Q: What surface does this 89-residue minibinder cover on its target, a peptidase C39 domain-containing protein from the Terrabacteria group?

Target: MSRLILPVPHIQQRQQGDCLVACAVMLLQYLGRPADYKALSKLLQVRPHIGTPAANIRNLETLGVTVIYTQGTWADLEHHLAHNRPCLALVQTGELPYWQERTEHAVVVVGLDETFVYLNDPDFPDAPIQTPRNEFDLAWLEQDEHYAVLMPA

Starting binder: RERLSEAELDRALDELEDILADGDGDRFVRQLFSDDEIRRLPHYAGLVAEAARDYGEARRRGAPGPQIARARYKLIRMIVLLQEELAAQ

Computed backbone of the complex, before any changes:
Amino acid sequence: MSRLILPVPHIQQRQQGDCLVACAVMLLQYLGRPADYKALSKLLQVRPHIGTPAANIRNLETLGVTVIYTQGTWADLEHHLAHNRPCLALVQTGELPYWQERTEHAVVVVGLDETFVYLNDPDFPDAPIQTPRNEFDLAWLEQDEHYAVLMPA
Amino acid sequence: RERLSEAELDRALDELEDILADGDGDRFVRQLFSDDEIRRLPHYAGLVAEAARDYGEARRRGAPGPQIARARYKLIRMIVLLQEELAAQ
């Protein structure tokens, strides 16, 4: 299987609780859409120090995109990536080898192969981060395998 | 210990239904994994135990069938991940 890493612009979150906003900016910029960080923070209803429920990613539909937010499998992630759709994934950071904390978080999956998953993680300046597949699988499973993709309407 | 397939795990869950119904996640883990295996990967074993308790609770409260099926799937997946991690050591 050939490795495909999608050229998703990396956006670092500006403060604690902004991971969903940063992921939304990445996905919208990848689609070539305007992506104002402050406007998206309001649209996604970010609450200081709490963050925002991941289901609020559906609010992006008011911007004229189609949002899929659902549970899936590895095959679903492979399918979307093969069709040039990066996937927002909910993860338990405690299972990721590069994290020091245990919290619920959002990342953008930009590539995968048999061994690794490639993540744009908005809490870190470097991207993509190469993560062993089994550790990503656990982190994602602990968040019930939720993912989101954006598509043009 | 030989790794059980998903089909073998599905049958094992049926055989262990009384333990799962009691909500004794730690006892459930000890049916499938030795004490040495649990001590080697206590975090993974804890996650399996938690998933077992969640499945048992869903059954006891009469949760909708899709919720029960999801909890059972999550338990099987946690067991598979523990088996894979043990094999990698």

A: It covers a hydrophobic helical patch, L138 and L141, bordered by the target's acidic E95, D137, E142, D144 and E145. The binder faces it with H43, Y44 and L47 on helix 4, and R70, Y73, K74, R77, M78 and L81 on helix 5. All structures and binding outcomes here are computed predictions, not measurements.

Q: Does L81H make this a better binder?

A: Yes, it is predicted to, and it becomes the current lead. Histidine keeps leucine's packing against target D137 and L138 and adds a hydrogen bond to D137, while binder R77 gains a salt bridge to that aspartate. A polar ring seems to suit this boundary between greasy and charged surface.

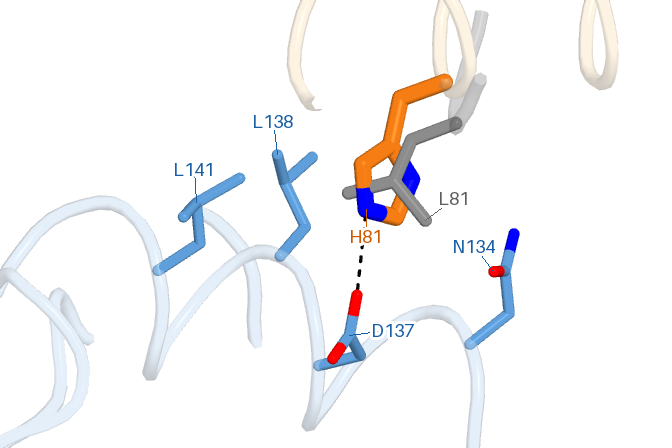
L81H, with the old side chain gray, the new one orange, and target N134, D137, L138 and L141 blue. Each close-up shows one of several predicted models, with close polar atoms joined by dashes; some don't hold up in repeat predictions, and the text doesn't count them.

Q: Is L47R/K74L/H81W/E85F enhancing, neutral or detrimental for affinity?

A: Strongly detrimental in the prediction, which finds no reliable placement for the binder. In the lead, L47 rests on target L138 and E142, K74 pairs with target D144, H81 bonds to target D137, and E85 grazes target N134. Any of these contacts could be disturbed, and this round cannot separate them.

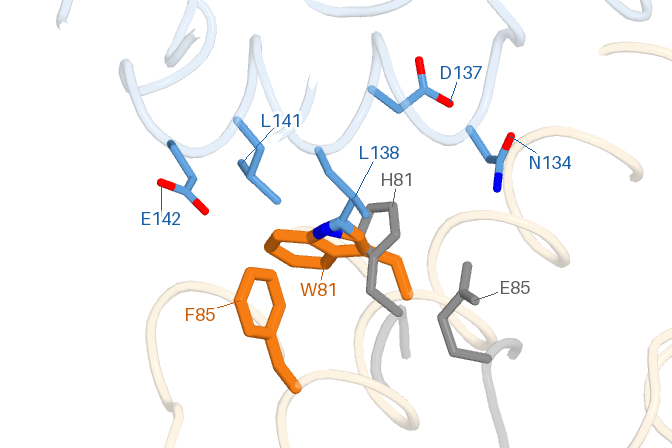
H81W and E85F near target N134, D137, L138, L141 and E142.

Q: What does H43R/M78F/L82F/E85R do to the strength of the complex?

A: It is predicted to weaken it. R43 trades histidine's hydrogen bond to target E95 for a salt bridge, but lies against the target's positive R102. F78 keeps methionine's contacts with target L138 and L141 and reaches E142. Further along helix 5, F82 has no lasting contact and R85 only brushes the target. Repulsion from R102 may contribute, though no mutation is isolated.

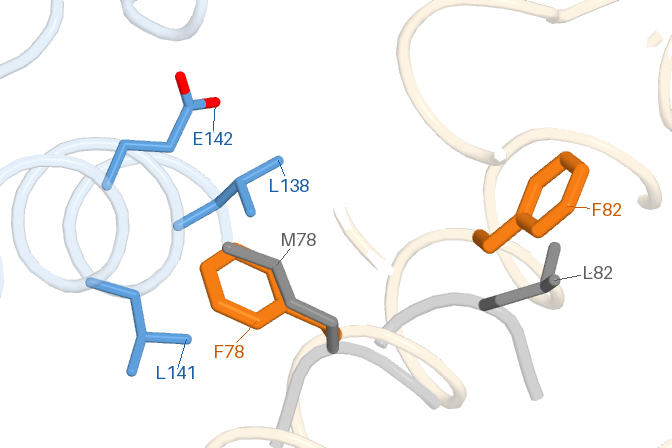
M78F and L82F, with target L138, L141 and E142.

Q: Weaker or stronger: the binder with Q31E?

A: Neither, as modelled. Glutamine and glutamate both lack a stable target contact from this helix 2 position, and the lead keeps Q31.

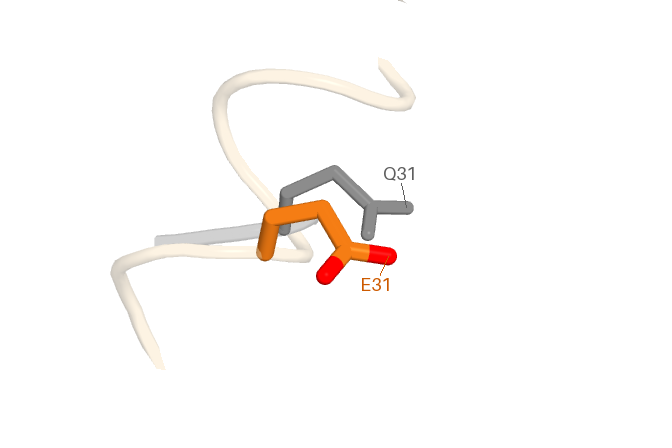
Q31E, with no target residue close enough to draw.

Q: After D22S, does binding go down?

A: No, predicted binding stays about level. The mutation removes a charge from helix 1, where neither side chain engages the target, and it is not kept.

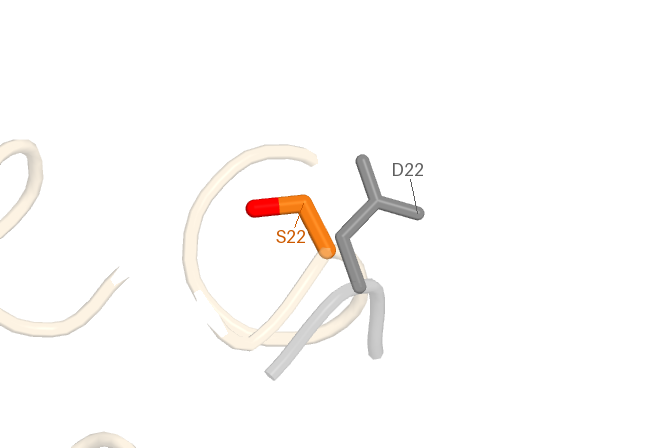
D22S, with no target residue in range.

Q: Is complex formation favoured or disfavoured by H81Q?

A: Heavily disfavoured in the prediction, with no dependable bound arrangement. Glutamine can also form hydrogen bonds, so polarity alone seems insufficient. Histidine's ring may be what combines bonding to target D137 with packing on L138.

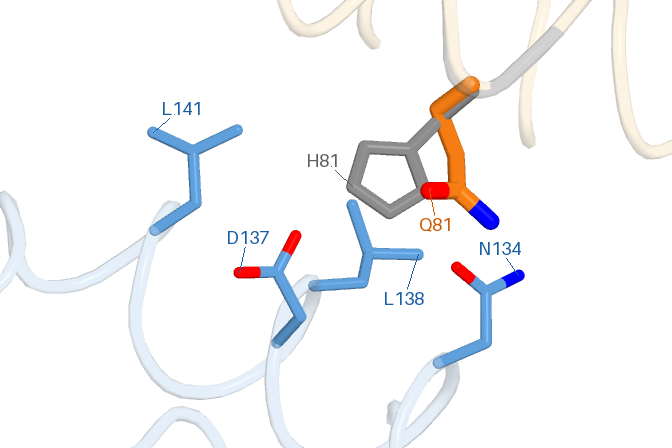
H81Q laid onto the earlier pose, beside target N134, D137, L138 and L141.

Q: Does H43N/Y44W/K74R/E85R make a better binder?

A: No, a far worse one is predicted, and its position on the target is uncertain. The mutations shorten the partner of target E95, enlarge the ring against target L138, reshape the cation at target D144 and reverse a peripheral charge. Their individual effects are unresolved.

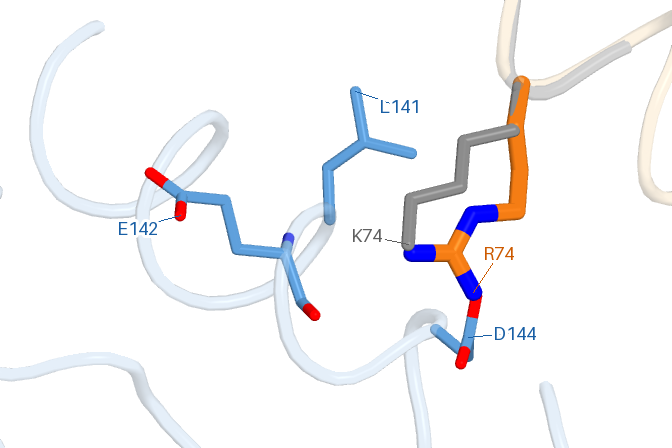
K74R laid onto the earlier pose, beside target L141, E142 and D144.

Q: How would you classify the effect of Y73H on affinity?

A: As enhancing, by prediction, so it joins L81H in the current lead. Histidine hydrogen-bonds to target E145 just as tyrosine does, and binder R70 loses its packing against target D144. The smaller ring may fit this acidic loop better, but the contacts do not explain the gain.

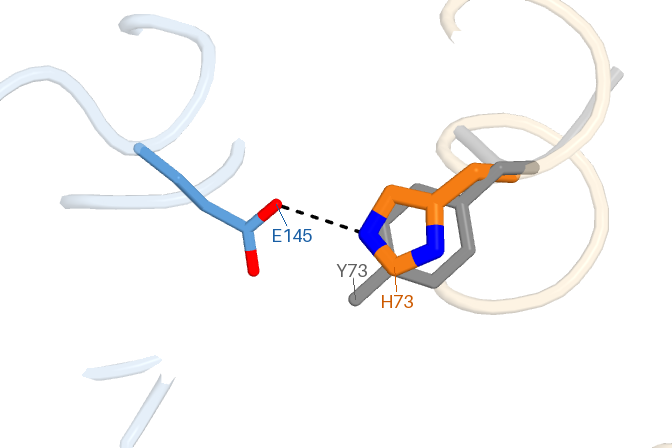
Y73H beside target E145.

Q: What does I79V do to the strength of the complex?

A: Nothing notable is predicted, and I79 stays. Although it sits on helix 5, neither isoleucine nor the smaller valine holds a contact with the target.

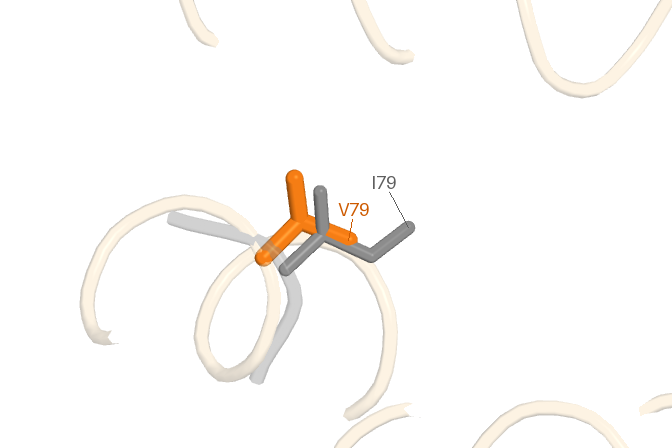
I79V, with no target residue near enough to show.

Q: Weaker or stronger: Q31E, now on the lead carrying H73?

A: Again neither, in the prediction. The position still has no regular partner on the target, and the mutation is dropped.

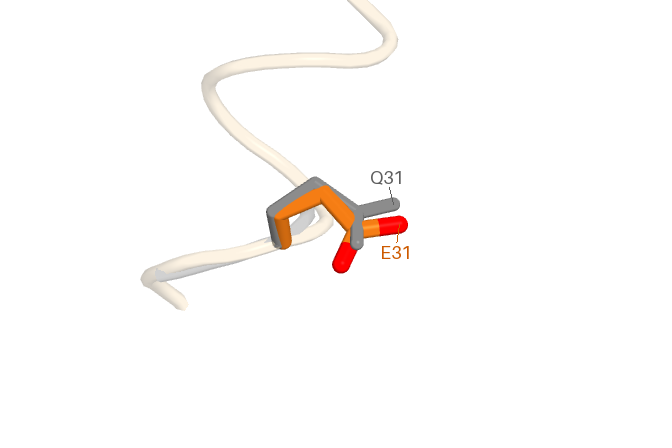
Q31E, with no target residue within drawing distance.

Q: Does binding fall after R11D/L47F/R61N/H81L?

A: Yes, predicted binding falls sharply, leaving no convincing docked structure. Binder R11 and R61 have no stable target contacts in the lead. Likelier causes are the bulkier F47 at target L138 and E142, or losing histidine's hydrogen bond to target D137.

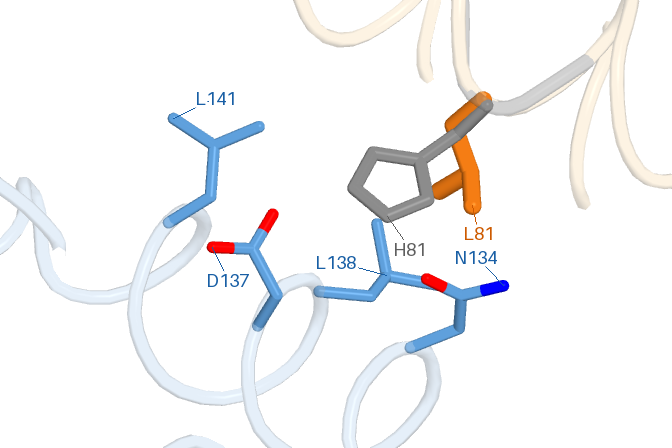
H81L laid onto the earlier pose, near target N134, D137, L138 and L141.

Q: Is complex formation favoured or disfavoured by H43L/H73Y/H81L/E84A?

A: Strongly disfavoured, as computed, and the binder cannot be placed with confidence. Leucine side chains cannot replace the histidines' hydrogen bonds to target E95 and D137, and both earlier gains are reversed. Binder E84 only skims target N134 in the lead, so it may matter less.

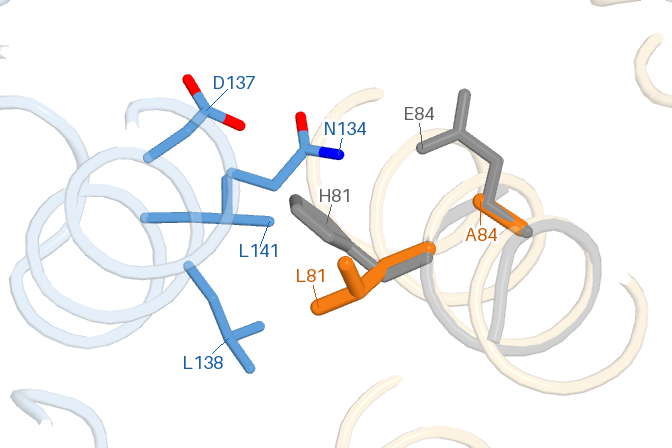
H81L and E84A laid onto the earlier pose, near target N134, D137, L138 and L141.

Q: Does K74L alone make a better binder?

A: No, a much worse one by prediction, with no trustworthy binding geometry. Lysine lies against target L141 and forms a salt bridge with D144. Leucine is hydrophobic but uncharged, which suggests that the salt bridge matters greatly.

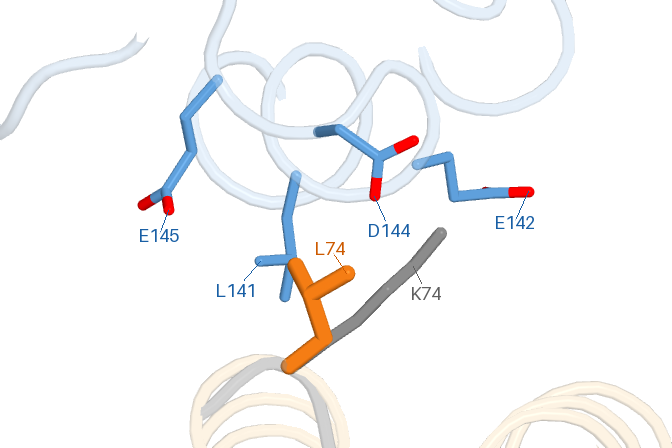
K74L laid onto the earlier pose, beside target L141, E142, D144 and E145.

Q: Is E2R/R11A/G46A/H73Y enhancing, neutral or detrimental?

A: Detrimental to predicted affinity. Binder positions 2, 11 and 46 have no sustained target contact before or after. Y73 keeps the hydrogen bond to target E145 and also packs against it. The decline agrees with the earlier preference for histidine, though the other mutations may contribute.

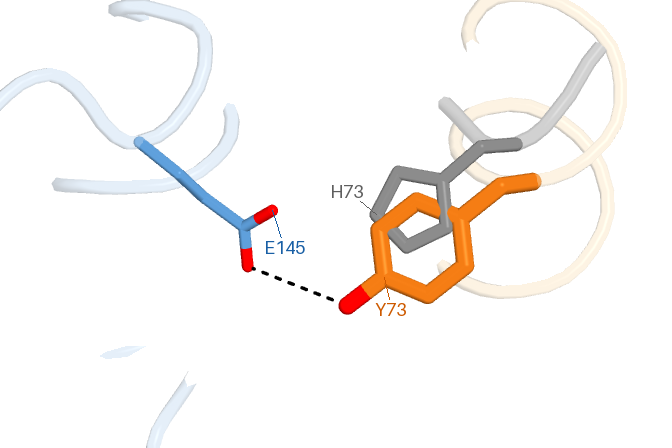
H73Y beside target E145.

Q: What does R3L/L4R/L16H/E85A do to the strength of the complex?

A: It is predicted to strengthen it, and all four mutations enter the current lead. Binder positions 3 and 4 lie in a loop, 16 on helix 1 and 85 on helix 5. None touches the target consistently before or after, so the contacts offer no explanation and no single mutation earns the credit.

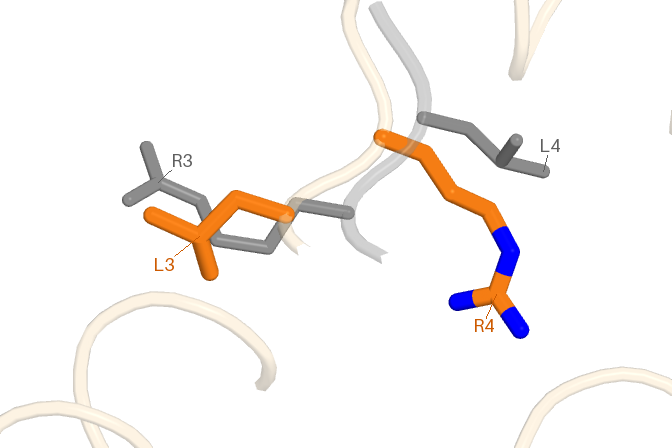
R3L and L4R, with no target residue close enough to appear.

Q: Weaker or stronger: the binder with L47R alone?

A: Far weaker, as modelled. Leucine packs against target L138 and E142. Arginine still touches L138 and forms a salt bridge with E142, but it approaches target R102, and binder R70 loses contact with target Q71. Repulsion and a charge beside the hydrophobic patch plausibly outweigh the new pairing.

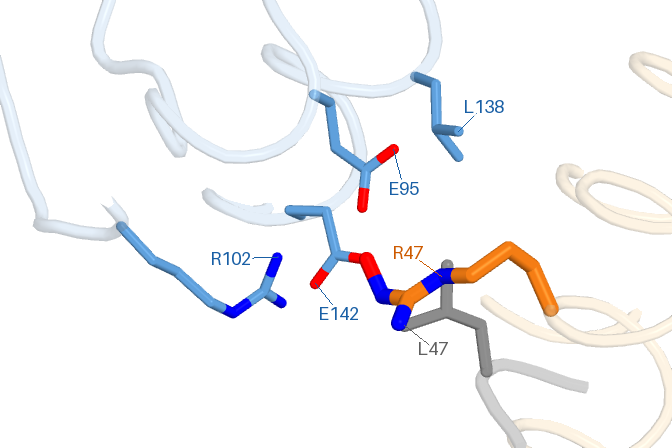
L47R with target E95, R102, L138 and E142.

Q: After R70G, does binding go down?

A: Yes, it is expected to. Arginine packs against target Q71 and E145, forms a salt bridge with E145 and hydrogen-bonds to the backbone of D144. Glycine keeps none of this and may also loosen the helix, so R70 stays.

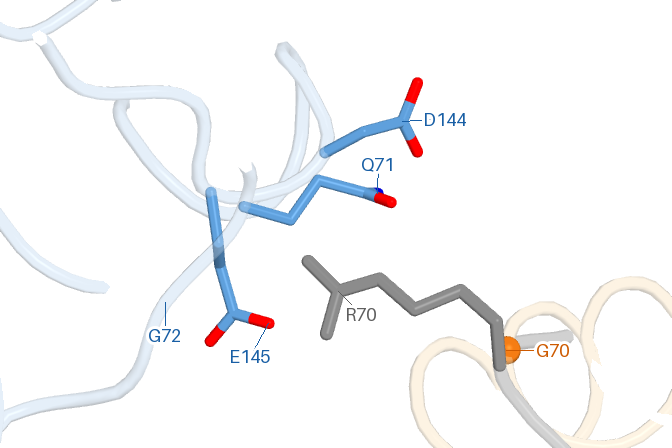
R70G with target Q71, G72, D144 and E145.

Q: Which design is best overall?

A: The one carrying R3L/L4R/L16H/Y73H/L81H/E85A. It is predicted to bind far better than the start, with a confidently modelled interface.

Final binder: RELRSEAELDRALDEHEDILADGDGDRFVRQLFSDDEIRRLPHYAGLVAEAARDYGEARRRGAPGPQIARARHKLIRMIVHLQEALAAQ

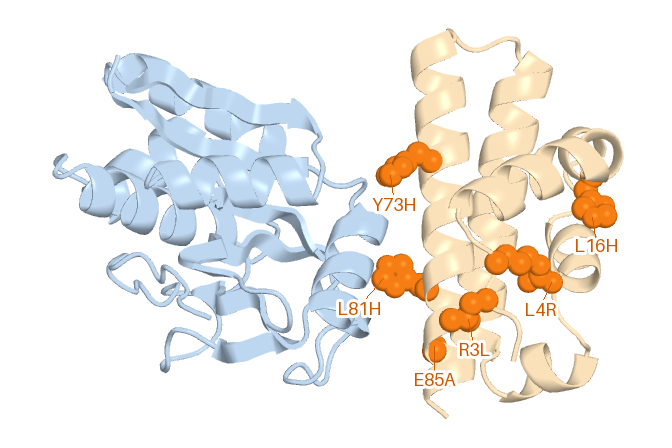
The final complex, with the target pale blue, the binder pale orange and side chains that differ from the start as orange spheres.

Q: What does this target want from a binder?

A: The predictions favour a hydrophobic centre with well-placed polar partners around it. Binder Y44, L47 and M78 cover target L138, and M78 also meets L141. Every variant with larger aromatics at those positions fares worse, though always alongside other mutations.

At the acidic rim, they favour long positive side chains on helix 5: binder K74 for target D144, R70 for target E145 and, judging from contacts alone, R77 for target D137. Histidines supply hydrogen bonds, from binder H81 to target D137, H73 to target E145 and H43 to target E95. Single mutations support H81 over leucine or glutamine, and H73 over tyrosine.

They argue against stripping the charge from binder K74 or R70, and against arginine near target R102, at binder position 47 and possibly 43, even when it gains a salt bridge. Single mutations away from the interface change little, although one combination there helps for reasons the contacts do not reveal.